An aspartate projects from a helix of the target, a DUF2922 domain-containing protein from Bacillota, and in the starting model both a lysine and an arginine of the nanobody binder reached toward it. From there the site ran along the helix and across to a strand and neighbouring loops. All structures and outcomes described here come from computed predictions of the interface, and none was measured.

Target sequence: MNRTLEMVFRAANGREVTISLADPLENLTLADVTTVMEDIIARNIFITTGGELRDIVDARIRTRETVSLA

Starting nanobody: QVQLVETGGGLVQTGGSLRLSCKASGRTDSILVLGWFRQAPGKERDFVAKILSIVGRTTYADSVKGRFTISRDNASNMVYLLMNNLKPEDTAVYYCAAIALYIDEDDHPSLKKYWGQGTQVTVSS

Backbone model:
């Protein structure tokens, strides 16, 4: 089972920007992920083509399971 | 883009103390989370402690609460794990870890995990 943390932001131009982490370590709480997302916004350490990251839109764990039919 | 090097492991008696150090280098301005994990022989790598970079909030595994302390010196890019009242169950290879912002060759942002080489801690009876 593959797990991906997806952190969805809104950039200055109104578009959504997703930053992902494959196979996140241990149990992440919403509080931890929210704090990291606020840190990313506050530091403004990533410049997108749509401008700076402005707002948190969503934070989720997406899981993918492949079941062999053989 | 981020390199982590652990030092400070060794042999210590039950009840003793040890301080591990981790030096971060490279794109350290991209680091969002720093932490310590450990792996005993035949077991999965287990969470020990983490510190969130900007707010400094710390989180510990239940098995180490009250005995271990994680701290960070931003000026030197060091993170420490002070281990007090050590028990034989604490015997493991300890790894420093970081989660940092990563921008690939096509300027796509993601997060990436970085690991140190590990340092052995052995607690004797």
């Amino acid at each position: 089972m593959n797990r991906t943390l997806e952190m969805v932001f809104r950039a200055a131009n109104g578009r959504e920007v997703t930053i992902s982490l494959a196979d996140p370590l241990e149990n992440l709480t919403l509080a931890d992920v929210t704090t990291v997302m606020e840190d990313i916004i506050a530091r403004n350490i990533f410049i997108t083509t749509g401008g700076e990251l402005r707002d948190i839109v969503d934070a989720r764990i997406r899981t993918r399971e492949t079941v062999s039919l053989a | 883009q981020v390199q982590l090097v652990e030092t400070g492991g060794g042999l210590v008696q039950t009840g003793g103390s040890l301080r591990l150090s981790c030096k971060a280098s490279g794109r350290t301005d991209s680091i969002l989370v720093l932490g310590w994990f450990r792996q005993a022989p035949g077991k999965e790598r287990d969470f020990v402690a983490k510190i969130l970079s900007i707010v400094g909030r710390t989180t510990y595994a239940d098995s180490v609460k009250g005995r271990f302390t994680i701290s960070r010196d931003n000026a030197s890019n060091m993170v420490y794990l002070l281990m007090n009242n050590l028990k034989p169950e604490d015997t493991a290879v300890y790894y420093c870890a970081a989660i940092a912002l990563y921008i690939d060759e096509d300027d796509h942002p993601s997060l990436k995990k970085y690991w140190g080489q590990g340092t052995q801690v052995t607690v004797s009876s």

Residues are numbered sequentially along each chain, not by an antibody scheme. The aspartate was target D32, and its partners were K50 and R57 in the binder's CDR2. CDR1 and the rest of CDR2 covered the helix from target T35 to R43. CDR3 lay against the target's I19 to L21 strand and reached I45 and F46, while binder F37, K113 and W115 gathered around target L25.

## Round 1: V33I

The mutation V33I enlarged a CDR1 valine that only grazed V36 on the target helix. The result was a predicted gain, and the variant became the best design so far.

I33 now rested properly against target V36, suggesting that the extra carbon filled a small hydrophobic gap. Binder S53 lost its hydrogen bond to target R43, and binder L101 left target F46, but neither loss cancelled the benefit.

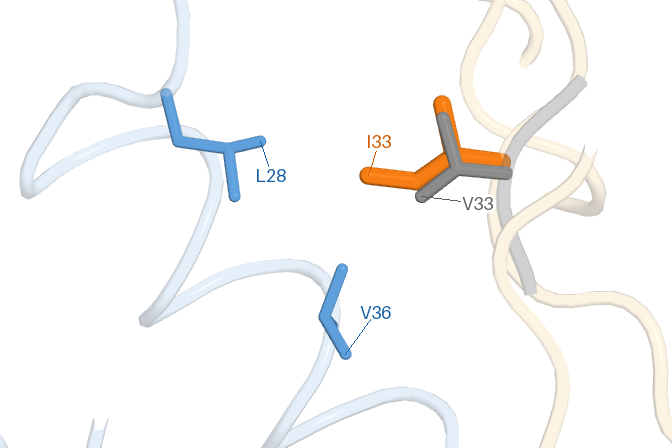
V33I is shown near target L28 and V36, with the old side chain in gray, the new one in orange and the target's residues in blue. Throughout, dashed lines are the polar contacts of just the one model drawn; the text goes by what most predictions agree on, which may be fewer bonds.

## Round 2: K50R

Binder K50 in CDR2 formed a salt bridge with target D32 and a hydrogen bond to the backbone of target N27. K50R kept the positive charge on a larger side chain. It scored below the best design so far and was dropped.

The arginine preserved those interactions, added a hydrogen bond to the backbone of target E26 and leaned on target L28. Elsewhere the packing shifted, with some contacts gained and others lost, including binder I54 against target R43. The bulkier group may have altered how the nanobody sat, although the local contacts alone do not explain the loss.

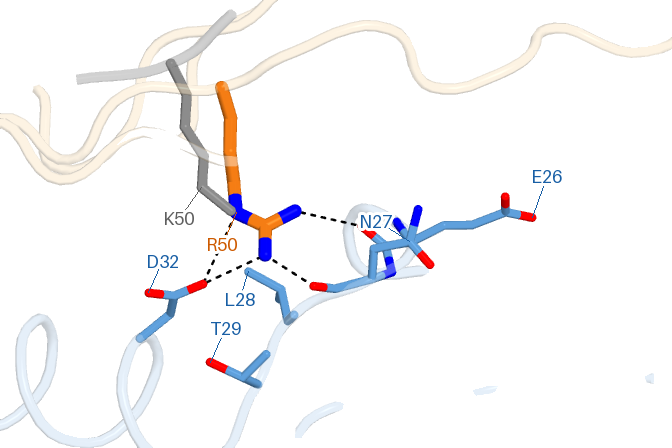
K50R is shown with target E26, N27, L28, T29 and D32.

## Round 3: L52G

L52G removed the side chain of a CDR2 leucine that lay against target T35. A large predicted loss followed, so leucine stayed.

Glycine made no lasting contact with the target, and nearby binder R57 lost both its salt bridge to target D32 and its hydrogen bond to the backbone of target A31. Leucine probably supplied a nonpolar cover for the helix and helped hold CDR2 in shape, which a small, flexible glycine would do poorly.

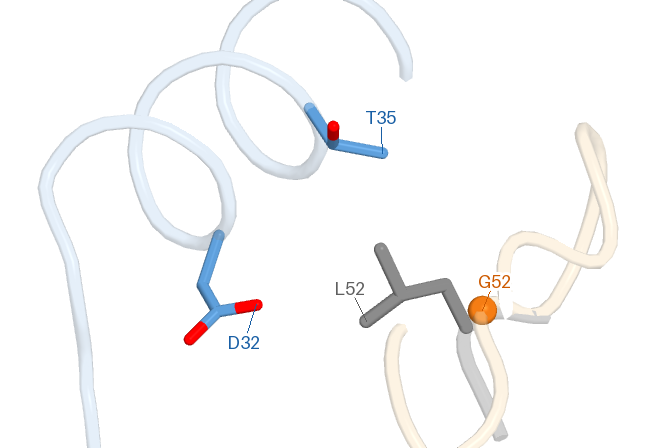
L52G is shown beside target D32 and T35.

## Round 4: K50V

K50V put a short, uncharged valine in place of the CDR2 lysine that linked target D32 and the N27 backbone. This variant scored far below the best design so far and was discarded.

Valine made neither polar interaction and merely brushed target L25. Taken with the arginine result, this suggests that the position needed both a positive charge and lysine's slender shape. Changing the shape cost something, and giving up charge and reach cost much more.

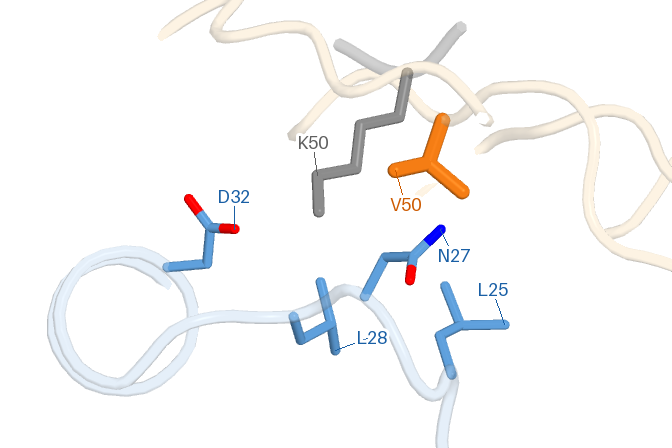
K50V is shown with target L25, N27, L28 and D32.

## Round 5: L34V

Binder L34 in CDR1 had no consistent contact with the target, and L34V shortened it. The predicted effect was negative, and the mutation was not kept.

Valine did not engage the target either. Binder L101 traded target I19 for I40, and binder I99 picked up target L25. No direct contact accounts for the outcome, but the leucine may have supported the binding loops from within the nanobody.

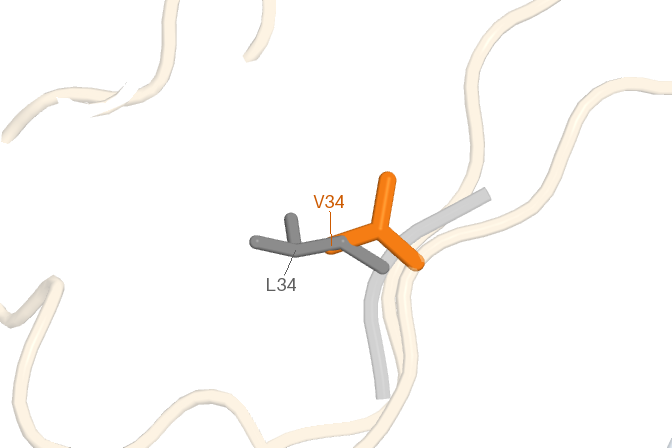
L34V is shown with no target residue close enough to be drawn.

## Round 6: V55I

V55I added a carbon to a CDR2 valine that sat against target T35. The variant scored about level with the best design so far, which therefore kept its valine.

Isoleucine touched the same threonine and found no new partner. The substitution that had helped at binder position 33 apparently had no comparable gap to fill here.

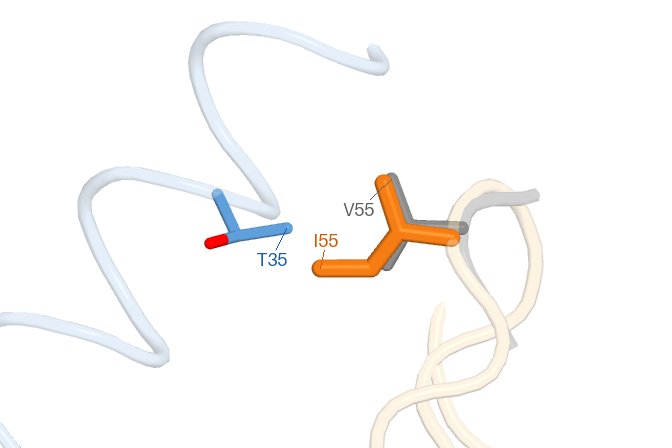
V55I is shown next to target T35.

## Round 7: I99V

In CDR3, I99 nestled against target L21 and L28, and I99V trimmed it by one carbon. This brought a predicted loss, and isoleucine was retained.

Valine scarcely reached target L21 and no longer met L28. Binder W115 also came away from target L25, although binder S53 regained its hydrogen bond to target R43. The full length of isoleucine seems to have been needed to keep this leucine-rich patch tightly covered.

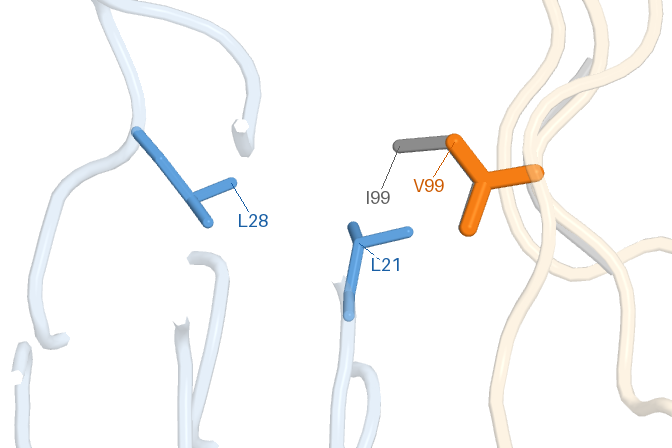
I99V is shown with target L21 and L28.

## Round 8: S110V

S110V replaced a CDR3 serine that made only glancing contact with I19 and S20 on the target strand. It scored above the best design so far and was carried forward alongside V33I.

Valine touched the same residues just as lightly, so the contacts do not explain the gain. One possibility is that valine, which favors an extended backbone, steadied the segment where neighbouring binder L111 paired with target S20.

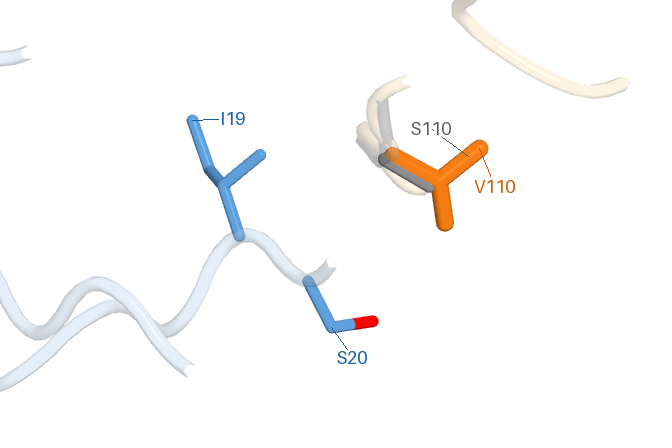
S110V is shown beside target I19 and S20.

## Round 9: L52R

Binder L52 in CDR2 now lay against both D32 and T35 of the target. L52R exchanged it for a long, positively charged arginine. The predicted effect was strongly negative, and the mutation was rejected.

The variant could not be placed on the target with confidence, so its contacts are unknown. A nearby aspartate was evidently no guarantee that another positive charge would help. Since glycine also fared badly, the position probably called for a nonpolar side chain of moderate size.

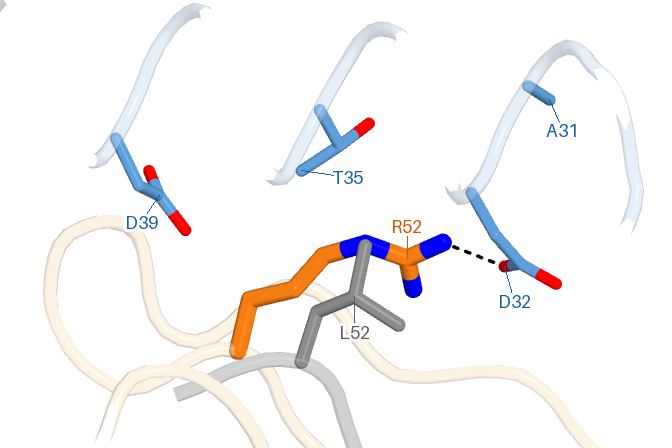
L52R is shown with target A31, D32, T35 and D39.

## Round 10: K113Y

Binder K113 in CDR3 donated a hydrogen bond to the backbone of target D23 and ran alongside target L25. K113Y put an aromatic ring in its place. There was a predicted gain, and Y113 joined I33 and V110 in the best design so far.

Tyrosine spread across target L21, P24 and L25 and hydrogen-bonded to the L25 backbone, while binder I99 gained contact with target L28. The ring likely suited this nonpolar surface better than a flexible, charged chain, and the residue still offered a polar link to the loop.

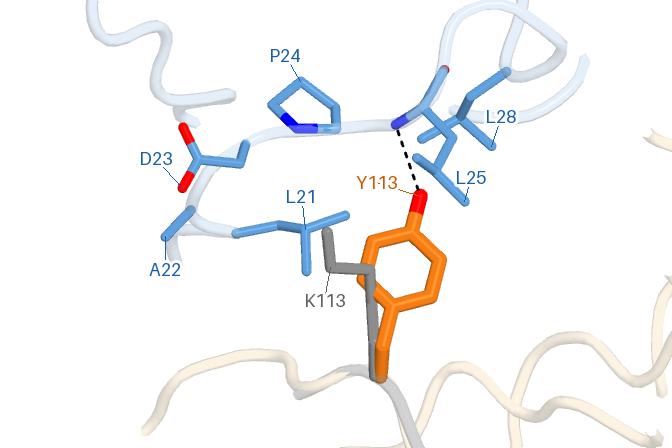
K113Y is shown with target L21 through L25 and L28.

## Round 11: L111A

Binder L111 in CDR3 touched target M7, I19 and L21, and its backbone hydrogen-bonded to that of target S20. L111A cut the side chain to a methyl group. The predicted effect was roughly neutral, and leucine remained.

Alanine kept the backbone bond and the contact with target L21 but lost M7 and I19. Elsewhere, binder L101 gained target I40, while binder L32 and L52 gave up some contact with the helix. The backbone pairing may have mattered more here than the size of the side chain.

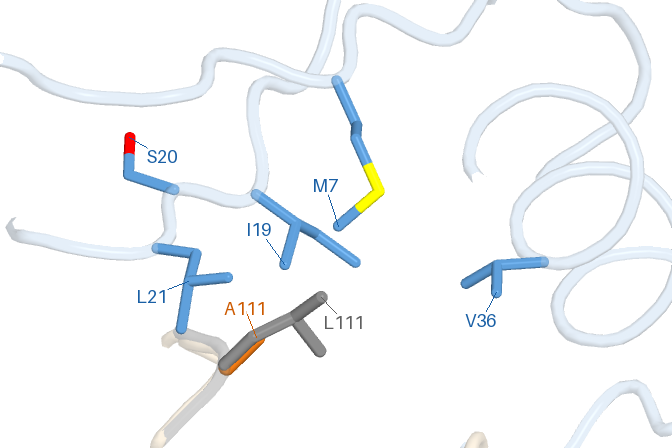
L111A is shown with target M7, I19, S20, L21 and V36.

## Round 12: I54L

I54L moved the branch point of a CDR2 side chain that rested on target D39 and R43. Neither a clear gain nor a clear loss was predicted, and the mutation was set aside.

Leucine lay against target E38 and D39 instead, and its backbone formed a hydrogen bond to D39. This looks like an even trade on a polar stretch of helix that accepted either shape.

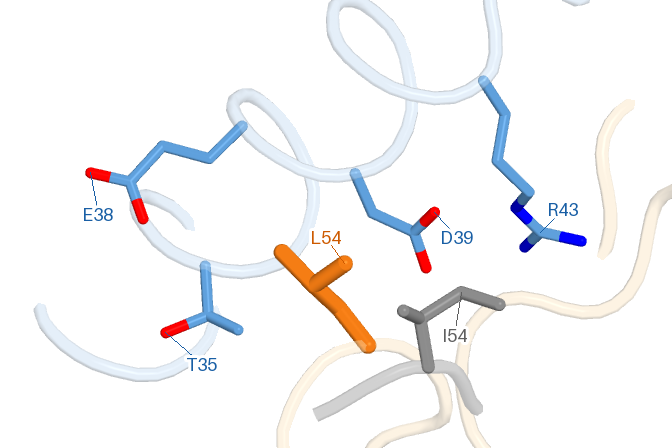
I54L is shown with target T35, E38, D39 and R43.

## Round 13: I31L

Binder I31 in CDR1 met target R43 through a backbone hydrogen bond, and I31L swapped its side chain for an isomer. The variant scored on a par with the best design so far and was not adopted.

Leucine made the same bond. Because that interaction used the binder's main chain, a modest change of side chain presumably had little to disturb.

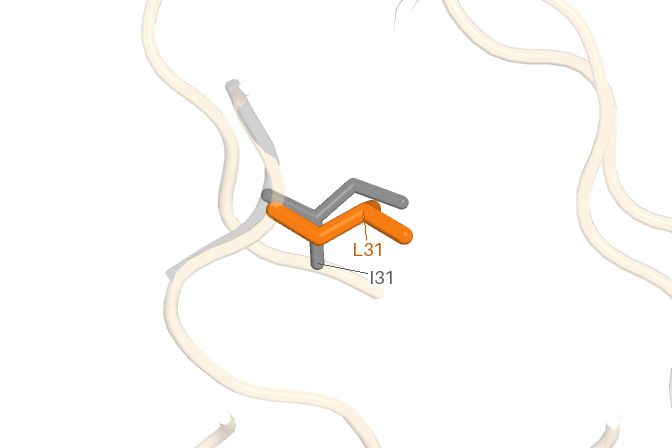
I31L is shown alone, with no target residue near enough to be drawn.

## Round 14: S53W

S53W introduced a bulky tryptophan at a CDR2 serine that by now only skimmed target R43. The prediction was essentially unchanged, and serine stayed.

Tryptophan found no stable partner on the target. It probably pointed away from the interface, where its size would neither clash nor add useful packing.

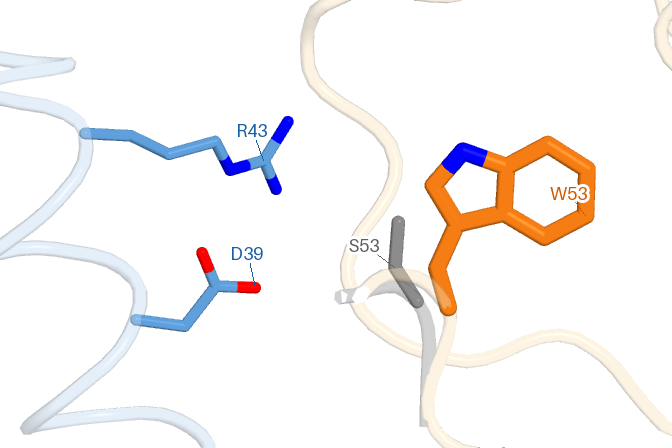
S53W is shown near target D39 and R43.

## Round 15: R57K

Binder R57 in CDR2 formed a salt bridge with target D32 and hydrogen bonds to target T35 and the A31 backbone. R57K substituted the smaller lysine. It scored about the same as the best design so far, which kept its arginine.

Lysine held the salt bridge but lost the hydrogen bonds, suggesting that charge was the main contribution here. Binder positions 50 and 57 faced the same aspartate, yet only 57 tolerated an exchange between lysine and arginine.

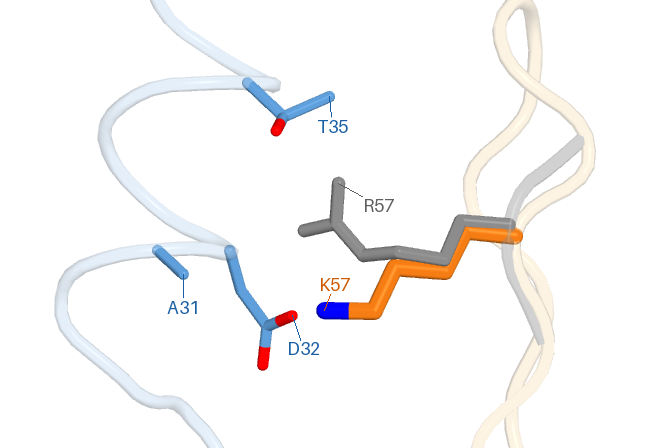
R57K is shown with target A31, D32 and T35.

## Round 16: Y113N

Y113N placed a small, polar asparagine where the CDR3 tyrosine covered target L21, P24 and L25 and bonded to the L25 backbone. The predicted loss was large, and tyrosine was retained.

Asparagine hydrogen-bonded to the backbones of target A22 and D23 and still touched L25, but it no longer covered L21 or P24. Binder I99 shifted from target L28 to L21. Lysine, tyrosine and asparagine all found backbone partners here, so tyrosine's advantage most likely came from its broad nonpolar contact.

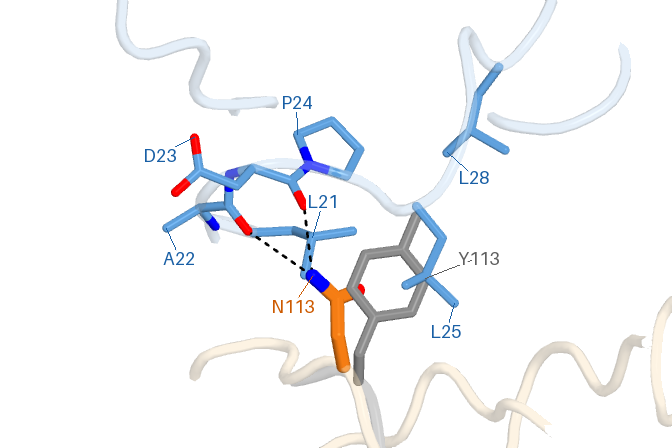
Y113N is shown with target L21 through L25 and L28.

## The resulting design

The best design overall carried V33I, S110V and K113Y. It scored far above the starting nanobody, and its interface was predicted with confidence.

Final sequence: QVQLVETGGGLVQTGGSLRLSCKASGRTDSILILGWFRQAPGKERDFVAKILSIVGRTTYADSVKGRFTISRDNASNMVYLLMNNLKPEDTAVYYCAAIALYIDEDDHPVLKYYWGQGTQVTVSS

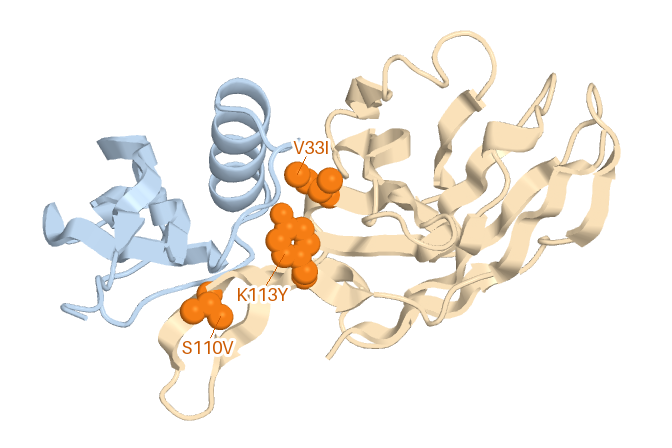
The whole final complex is shown with the target in pale blue, the binder in pale orange and the side chains changed by V33I, S110V and K113Y as orange spheres.

## What this target wants

Along the target helix, the predictions favor positive charge facing D32, supplied by lysine at binder position 50 and by arginine or lysine at 57. Beside that charge they favor fitted nonpolar side chains, with binder L52 over target T35 and binder I33 against target V36.

On the target's L21, P24, L25 and L28 patch, they favor broad hydrophobic cover from tyrosine at binder position 113 and isoleucine at 99. At the target strand, backbone pairing between binder position 111 and target S20 persisted with either leucine or alanine, and valine was preferred to serine at binder position 110.

Binder positions 31, 53, 54 and 55 tolerated the one substitution tried at each, without benefit. The predictions argue against replacing binder K50 with a bulkier or an uncharged residue, putting glycine or arginine at 52, shortening L34 or I99, and giving up the ring at 113 for a small polar group.